# Reviewing a minibinder against ribosomal protein uL11

A glutamine projects from a strand of the target, large ribosomal subunit protein uL11, between a proline-rich helix and a surface lined with lysines and arginines. The 72-residue starting minibinder lays its long first helix across all three.

Target sequence: MAKKIDGYIKLQVPAGKANPSPPIGPALGQRGVNIMAFCKEFNAATQKLEVGLPIPVVITVYNDKSFTFIMKTPPASILLKKAAGIQKGSSVPNKTKVGKLTRAQLEEIATTKEPDLTGADLDARVRTIAGSARSMGLEVEL

Starting binder: GFEGLSEEEKEEAIREQERREIEEYKEMLEEQLEFLMRYAREQIRKGNDSPRLMRELRDMIREKKEELAALN

Every complex here is a computed model, and every binding outcome is a prediction rather than a measurement. All changes are to the binder, and each mutant is compared with the current lead, initially the starting design.

## 1. E11A and F35Y

Binder E11 touches target A124 and forms a salt bridge with R127, while F35 rests on target P23, P26, A27 and Q30. When E11A and F35Y are introduced, the predicted complex is weaker.

A11 only grazes target T128. Y35 hydrogen-bonds to target Q30 and the P26 backbone but leaves P23. The new bonds apparently do not repay the lost charge pair and packing.

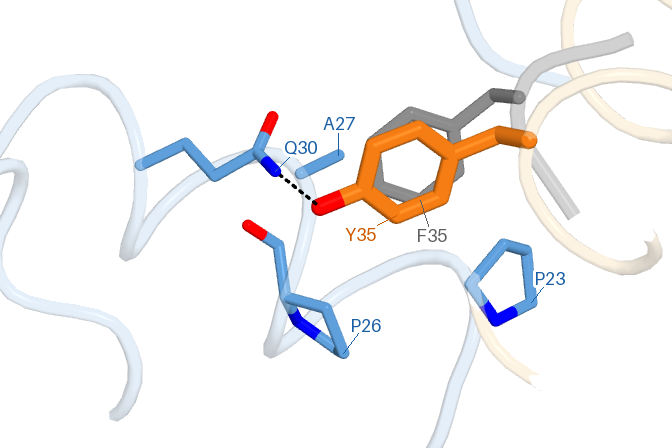
F35Y beside target P23, P26, A27 and Q30, with the old side chain gray, the new one orange and target residues blue. Throughout, dashed lines are the polar contacts of just the one model drawn; some don't hold up in repeat predictions, and the text doesn't count them.

## 2. E18R and M28F

Binder E18 pairs with target K113 and R125 and hydrogen-bonds to the A76 backbone. M28 lies against target K10, L11 and P56. When E18R and M28F are introduced into the current lead, predicted binding is weakened.

No reliable pose emerges, so charge repulsion at position 18 and crowding at 28 are only possibilities.

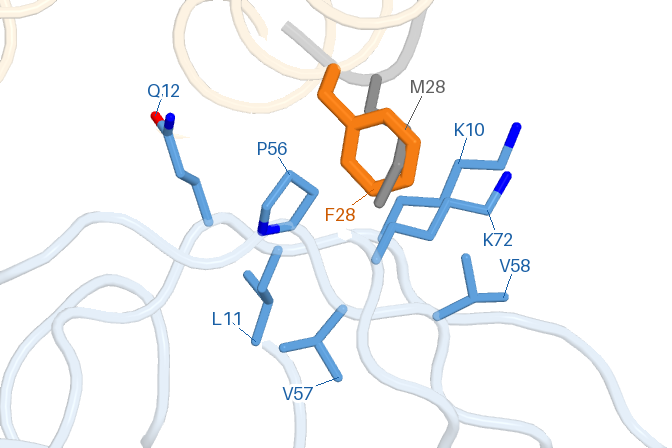
M28F among target K10, L11, P56 and V58.

## 3. E7V and Y39G

Binder E7 forms a salt bridge with target R127, and Y39 leans on target P26. Introduce E7V and Y39G and what you get is a decline in predicted binding.

V7 scarcely reaches R127, and G39 holds no lasting contact. Either loss could matter, and glycine may also loosen the helix.

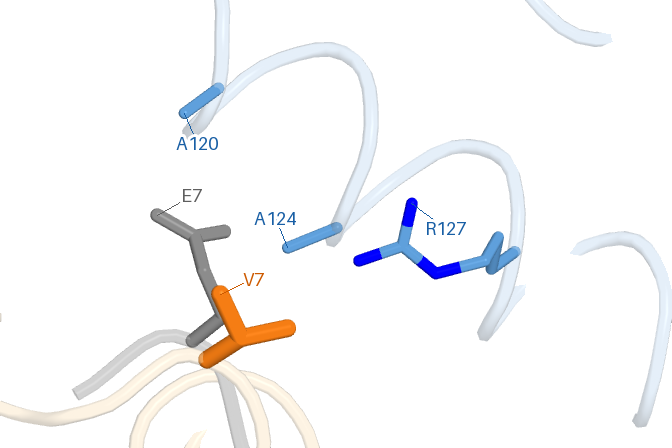
E7V near target A120, A124 and R127.

## 4. Y25L and M28I

Binder Y25 touches target Q12, P56, P75 and I78, with a backbone hydrogen bond to Q12. M28 covers target K10, L11 and P56. When Y25L and M28I are introduced, the modelled complex is tighter, and this mutant becomes the current lead.

L25 retains P56 and P75, and I28 keeps methionine's partners. Binder E18 gains packing on target P75 and hydrogen bonds to S77, although salt bridges to target D121 and R127 disappear. More compact side chains may let the middle of the helix settle better.

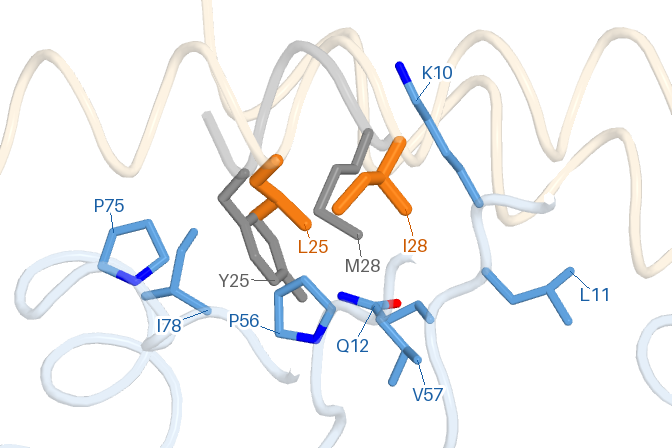
Y25L and M28I with target K10, L11, Q12, P56 and P75.

## 5. I14M and K64T

Binder I14 touches target T128, and K64, on the second helix, hydrogen-bonds to target Q12. When I14M and K64T are introduced into the current lead, predicted binding is improved. Both carry forward.

M14 still meets T128, T64 has no steady partner, and binder I28 now reaches target V58. Flexible methionine may ease the fit, but the contacts do not clearly explain the gain.

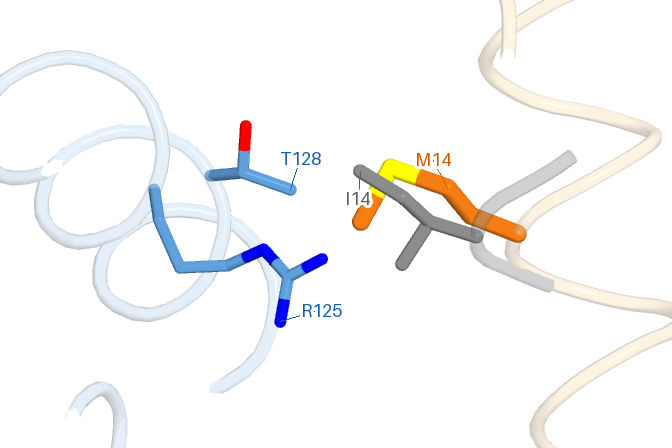
I14M beside target R125 and T128.

## 6. E31Q and E67R

Binder E31 forms a salt bridge with target K10, while E67 only brushes target Q12. Introduce E31Q and E67R and what you get is no real shift in predicted binding, so neither is kept.

Q31 touches K10 without the charge pair, and R67 hydrogen-bonds to Q12 and meets target P54. Gains and losses may cancel.

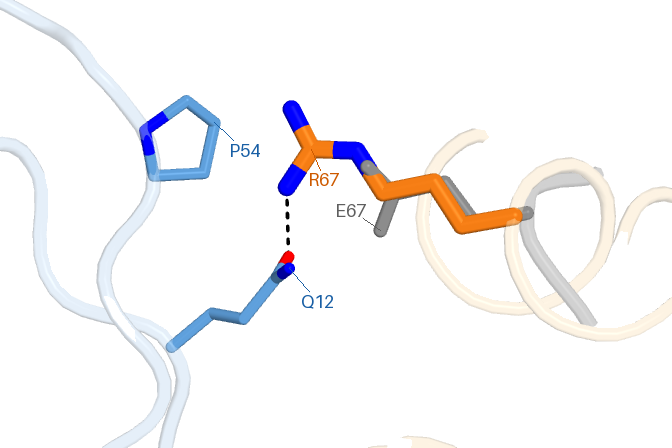
E67R with target Q12 and P54.

## 7. E21Y and L57R

Binder E21 lies on target T73 and P75 and pairs with K113. L57 grazes target P22. When E21Y and L57R are introduced, the predicted complex is weaker.

Y21 spreads over target T73, P74, P75 and I78 without the salt bridge, and R57 finds no stable contact. Binder E18 gains target K81 but loses its bond to the A76 backbone, suggesting that the ring disturbs its neighbour.

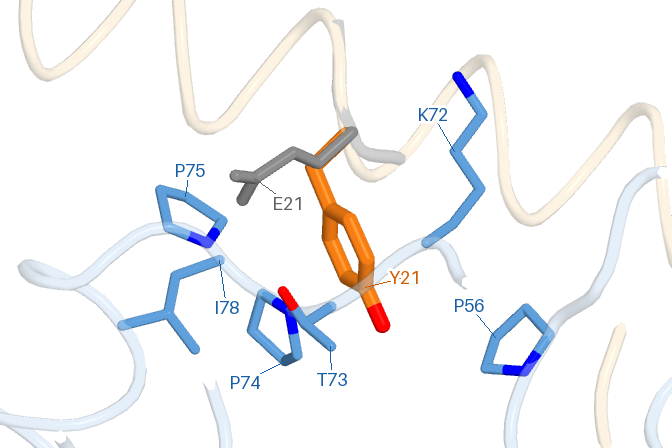
E21Y near target T73, P74, P75 and I78, with the old binder laid onto the new pose.

## 8. E18R and I28S

Binder E18 hydrogen-bonds to target A76 and S77, and I28 sits against target K10, L11, P56 and V58. When E18R and I28S are introduced into the current lead, predicted binding is greatly weakened.

The pose is too uncertain to read. Plausibly, arginine cannot replace glutamate as a hydrogen-bond acceptor, and serine is too small and polar for the strand surface.

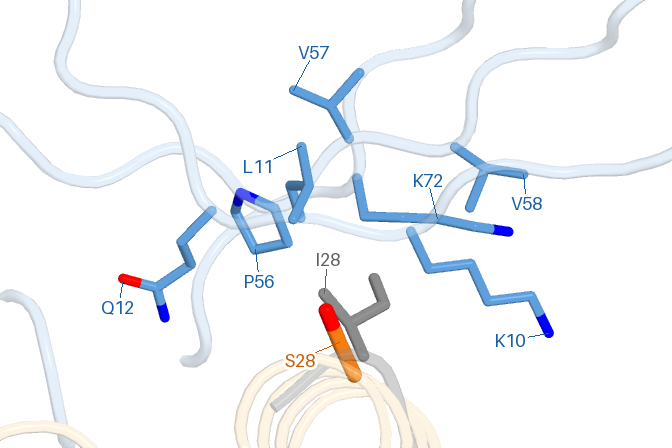
I28S among target K10, L11, P56 and V58, with the mutant laid onto the earlier design's pose.

## 9. E24H and L29I

Binder E24 forms a salt bridge with target K72, and L29 touches target Q12. Introduce E24H and L29I and what you get is a decline in computed binding.

I29 keeps its partner, whereas H24 hardly meets K72. The lost charge pair is the likelier cause, since histidine is mostly neutral.

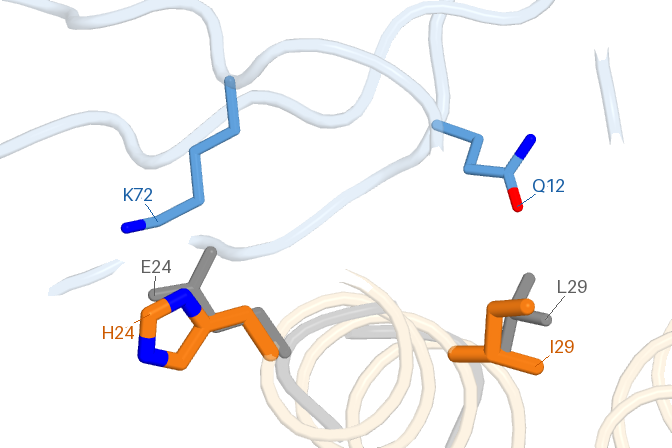
E24H and L29I with target K72 and Q12.

## 10. E18H and Q32Y

Binder E18 engages target P75, A76 and S77. Q32 touches target L11 and hydrogen-bonds to the Q12 backbone. When E18H and Q32Y are introduced, the modelled complex is much weaker.

H18 merely skims target A76 and S132, while Y32 lies against target L11, Q12 and P23. Both positions give up bonds to the target backbone, which added bulk seems unable to replace.

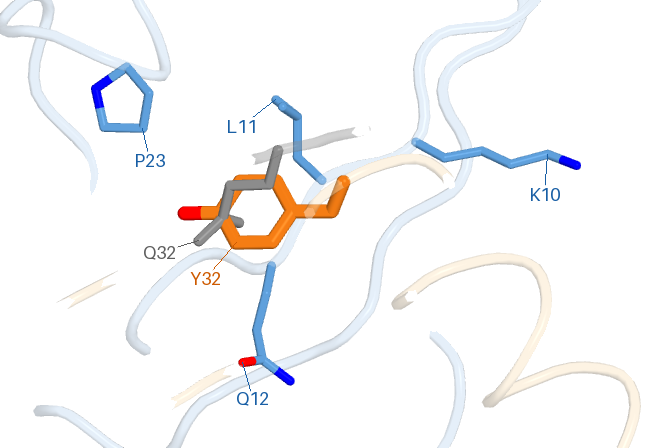
Q32Y beside target K10, L11, Q12 and P23.

## 11. M14G and E24K

Binder M14 rests on target T128, and E24 pairs with target K72. When M14G and E24K are introduced into the current lead, predicted binding is sharply weakened.

The pose shifts, G14 loses steady contact, and K24 only brushes target Y8. Repulsion from K72 and a more flexible helix may both contribute.

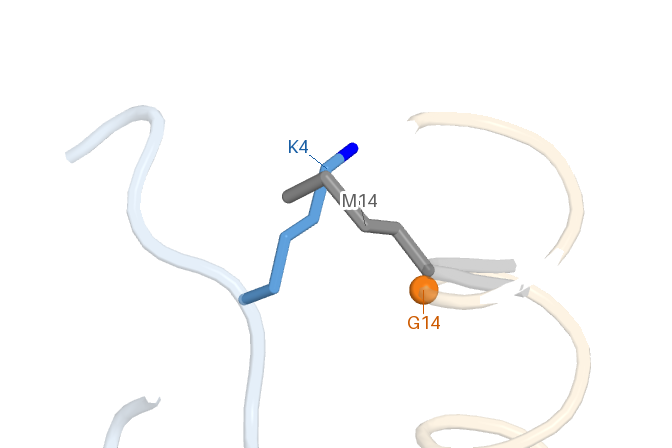
M14G with target K4, the old binder laid onto the new pose.

## 12. F2Y and L25T

Binder F2, in a loop, has no steady partner, while L25 touches target Q12, P56 and P75. Introduce F2Y and L25T and what you get is an improvement in predicted binding. This mutant becomes the current lead.

Y2 rests on target D121 and hydrogen-bonds to R125, and T25 keeps both prolines. Binder K10 regains D121, and binder Q17 bonds to R125. The tyrosine hydroxyl may secure this end of the interface, though the smaller threonine could also help.

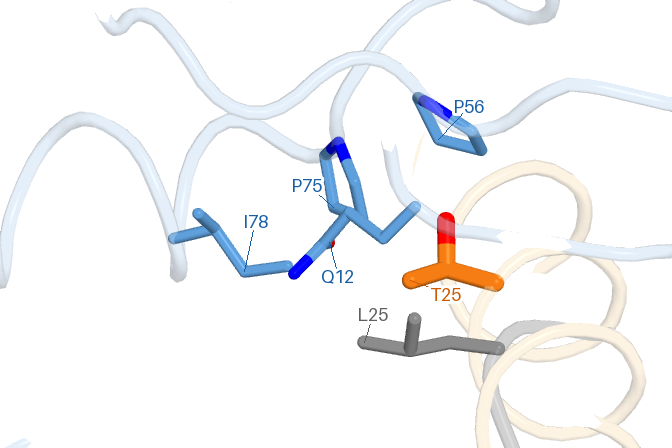
L25T among target Q12, P56, P75 and I78.

## 13. E21Y and I28V

Binder E21 contacts target T73, P75 and K113, and I28 covers target K10, L11, P56 and V58. When E21Y and I28V are introduced, the predicted complex is far weaker.

The binder shifts. Y21 lies along target K72 through P75 and I78 without the K113 salt bridge, and V28 falls short of V58. As in mutant 7, broader aromatic contact seems a poor trade for charge.

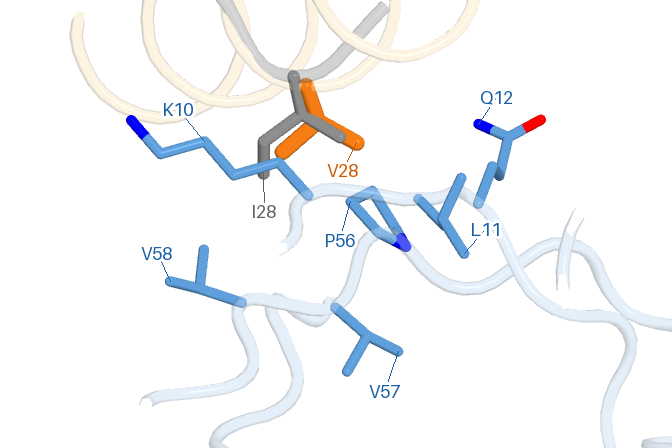
I28V near target K10, L11, P56 and V58, with the old binder laid onto the new pose.

## 14. E24L and Y39F

Binder E24 pairs with target K72, and Y39 touches target P22 and P26. When E24L and Y39F are introduced into the current lead, modelled binding is weakened.

L24 touches K72 but cannot complement its charge, and F39 retains only P26. Binder Y2 and Q17 also lose their bonds to target R125, so the cost may be spread along the interface.

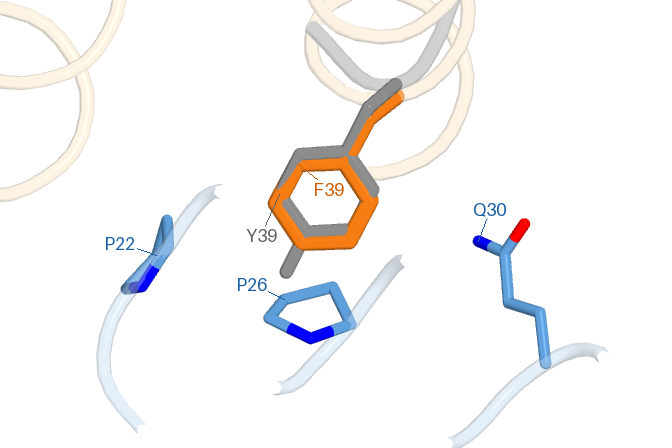
Y39F beside target P22, P26 and Q30.

## 15. M14L and E18M

Binder M14 covers target A124, R125 and T128. E18 bonds to the target backbone at A76 and S77 and pairs with K113. Introduce M14L and E18M and what you get is a decline in predicted binding.

L14 trades A124 for target D116, and M18 turns to target T128 and I129. Nonpolar packing probably cannot replace the carboxylate's bonds.

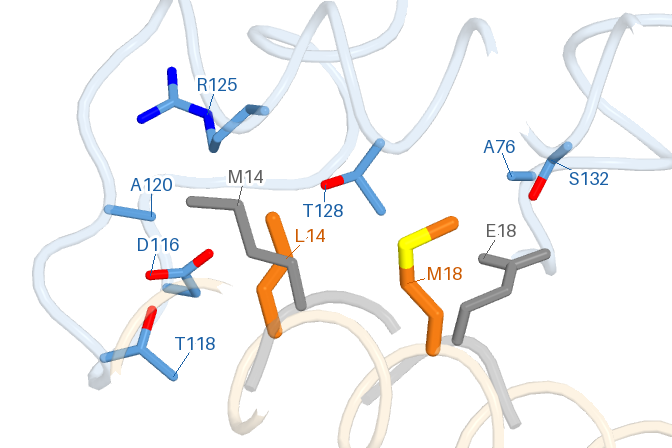
M14L and E18M with target A76, D116, R125 and T128.

## 16. M14I and T25Y

Binder M14 lies on target A124, R125 and T128, and T25 on target P56 and P75. When M14I and T25Y are introduced, restoring both starting residues, the computed complex is much weaker.

I14 keeps the same partners. Y25 adds target Q12 and I78, but binder E18 loses the target S77 backbone and binder L71 leaves I78. The ring may make its contacts at other residues' expense.

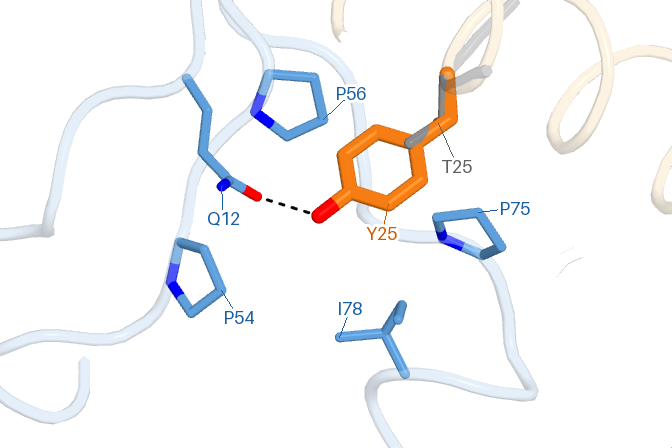
T25Y among target Q12, P56, P75 and I78.

## 17. T25R and F35D

Binder T25 touches target P56 and P75, and F35 covers target P23, P26, A27 and Q30. When T25R and F35D are introduced into the current lead, predicted binding is severely weakened.

R25 bonds to target Q12 and touches P75 and I78 but leaves P56. D35 barely reaches target K10 and A27. Both proline-lined surfaces probably suit charged replacements poorly.

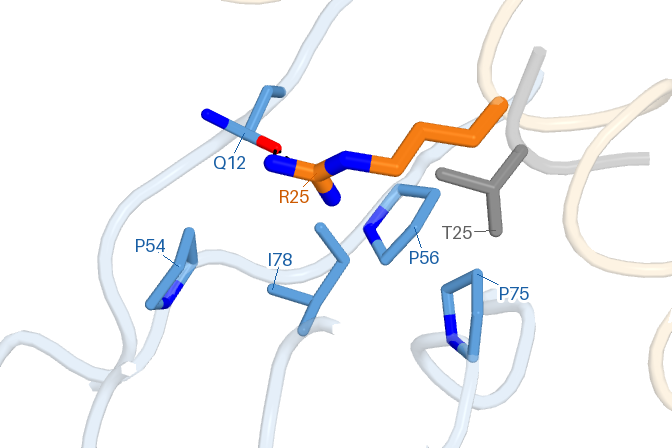
T25R with target Q12, P56, P75 and I78.

## 18. E24L and L29G

Binder E24 pairs with target K72, and L29 rests on target Q12. Introduce E24L and L29G and what you get is a steep decline in predicted binding.

L24 again lacks the salt bridge, G29 hardly meets Q12, and binder E67 loses its bond to that glutamine. Mutant 14 shares E24L and suffers less, suggesting that L29G costs more than Y39F.

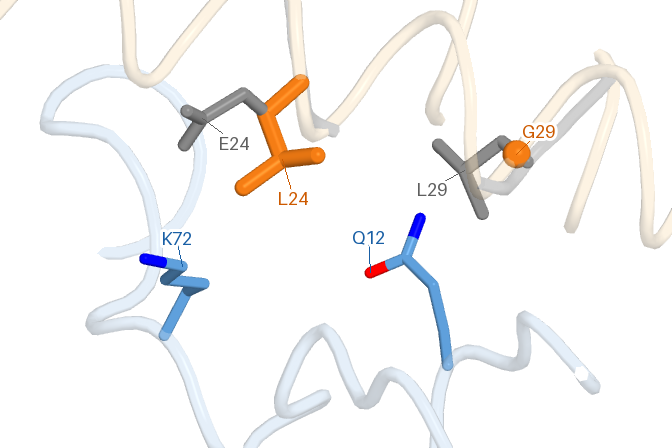
E24L and L29G beside target K72 and Q12.

## What uL11 wants from a binder

The best design is mutant 12, which carries F2Y, I14M, Y25T, M28I and K64T relative to the start. Its predicted binding is far better, and its interface is confidently modelled.

Final binder: GYEGLSEEEKEEAMREQERREIEETKEILEEQLEFLMRYAREQIRKGNDSPRLMRELRDMIRETKEELAALN

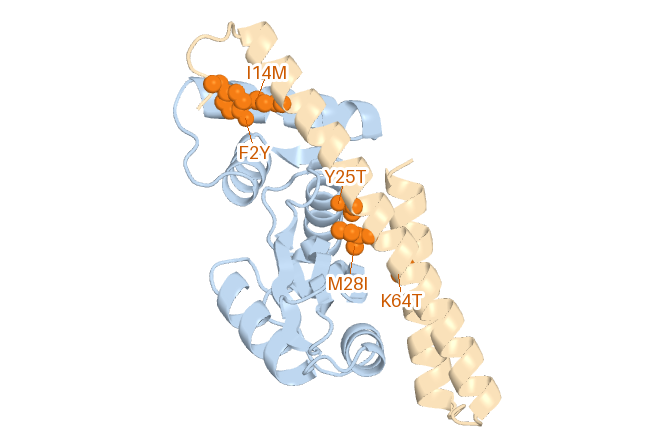
The final complex, with the target pale blue, the binder pale orange and side chains that differ from the start as orange spheres.

Because changes come in pairs, preferences at single positions remain inferences. The predictions favor glutamates at binder positions 18, 21 and 24, facing target K113, K72 and the backbone of A76 and S77. Every mutant that replaces one fares worse.

Beside them, the models favor a compact residue such as threonine at binder position 25, against target P56 and P75, and isoleucine at 28 on the strands. They also favor keeping binder L29 and Q32 at target Q12, and aromatic F35 and Y39 on the proline-rich helix. At the other end, binder Y2 and M14 suit the surface around target R125.

The predictions argue against losing or reversing the central negative charges, putting bulky residues at 21 or 25, shrinking 28, and placing glycine on the contact face of the long helix.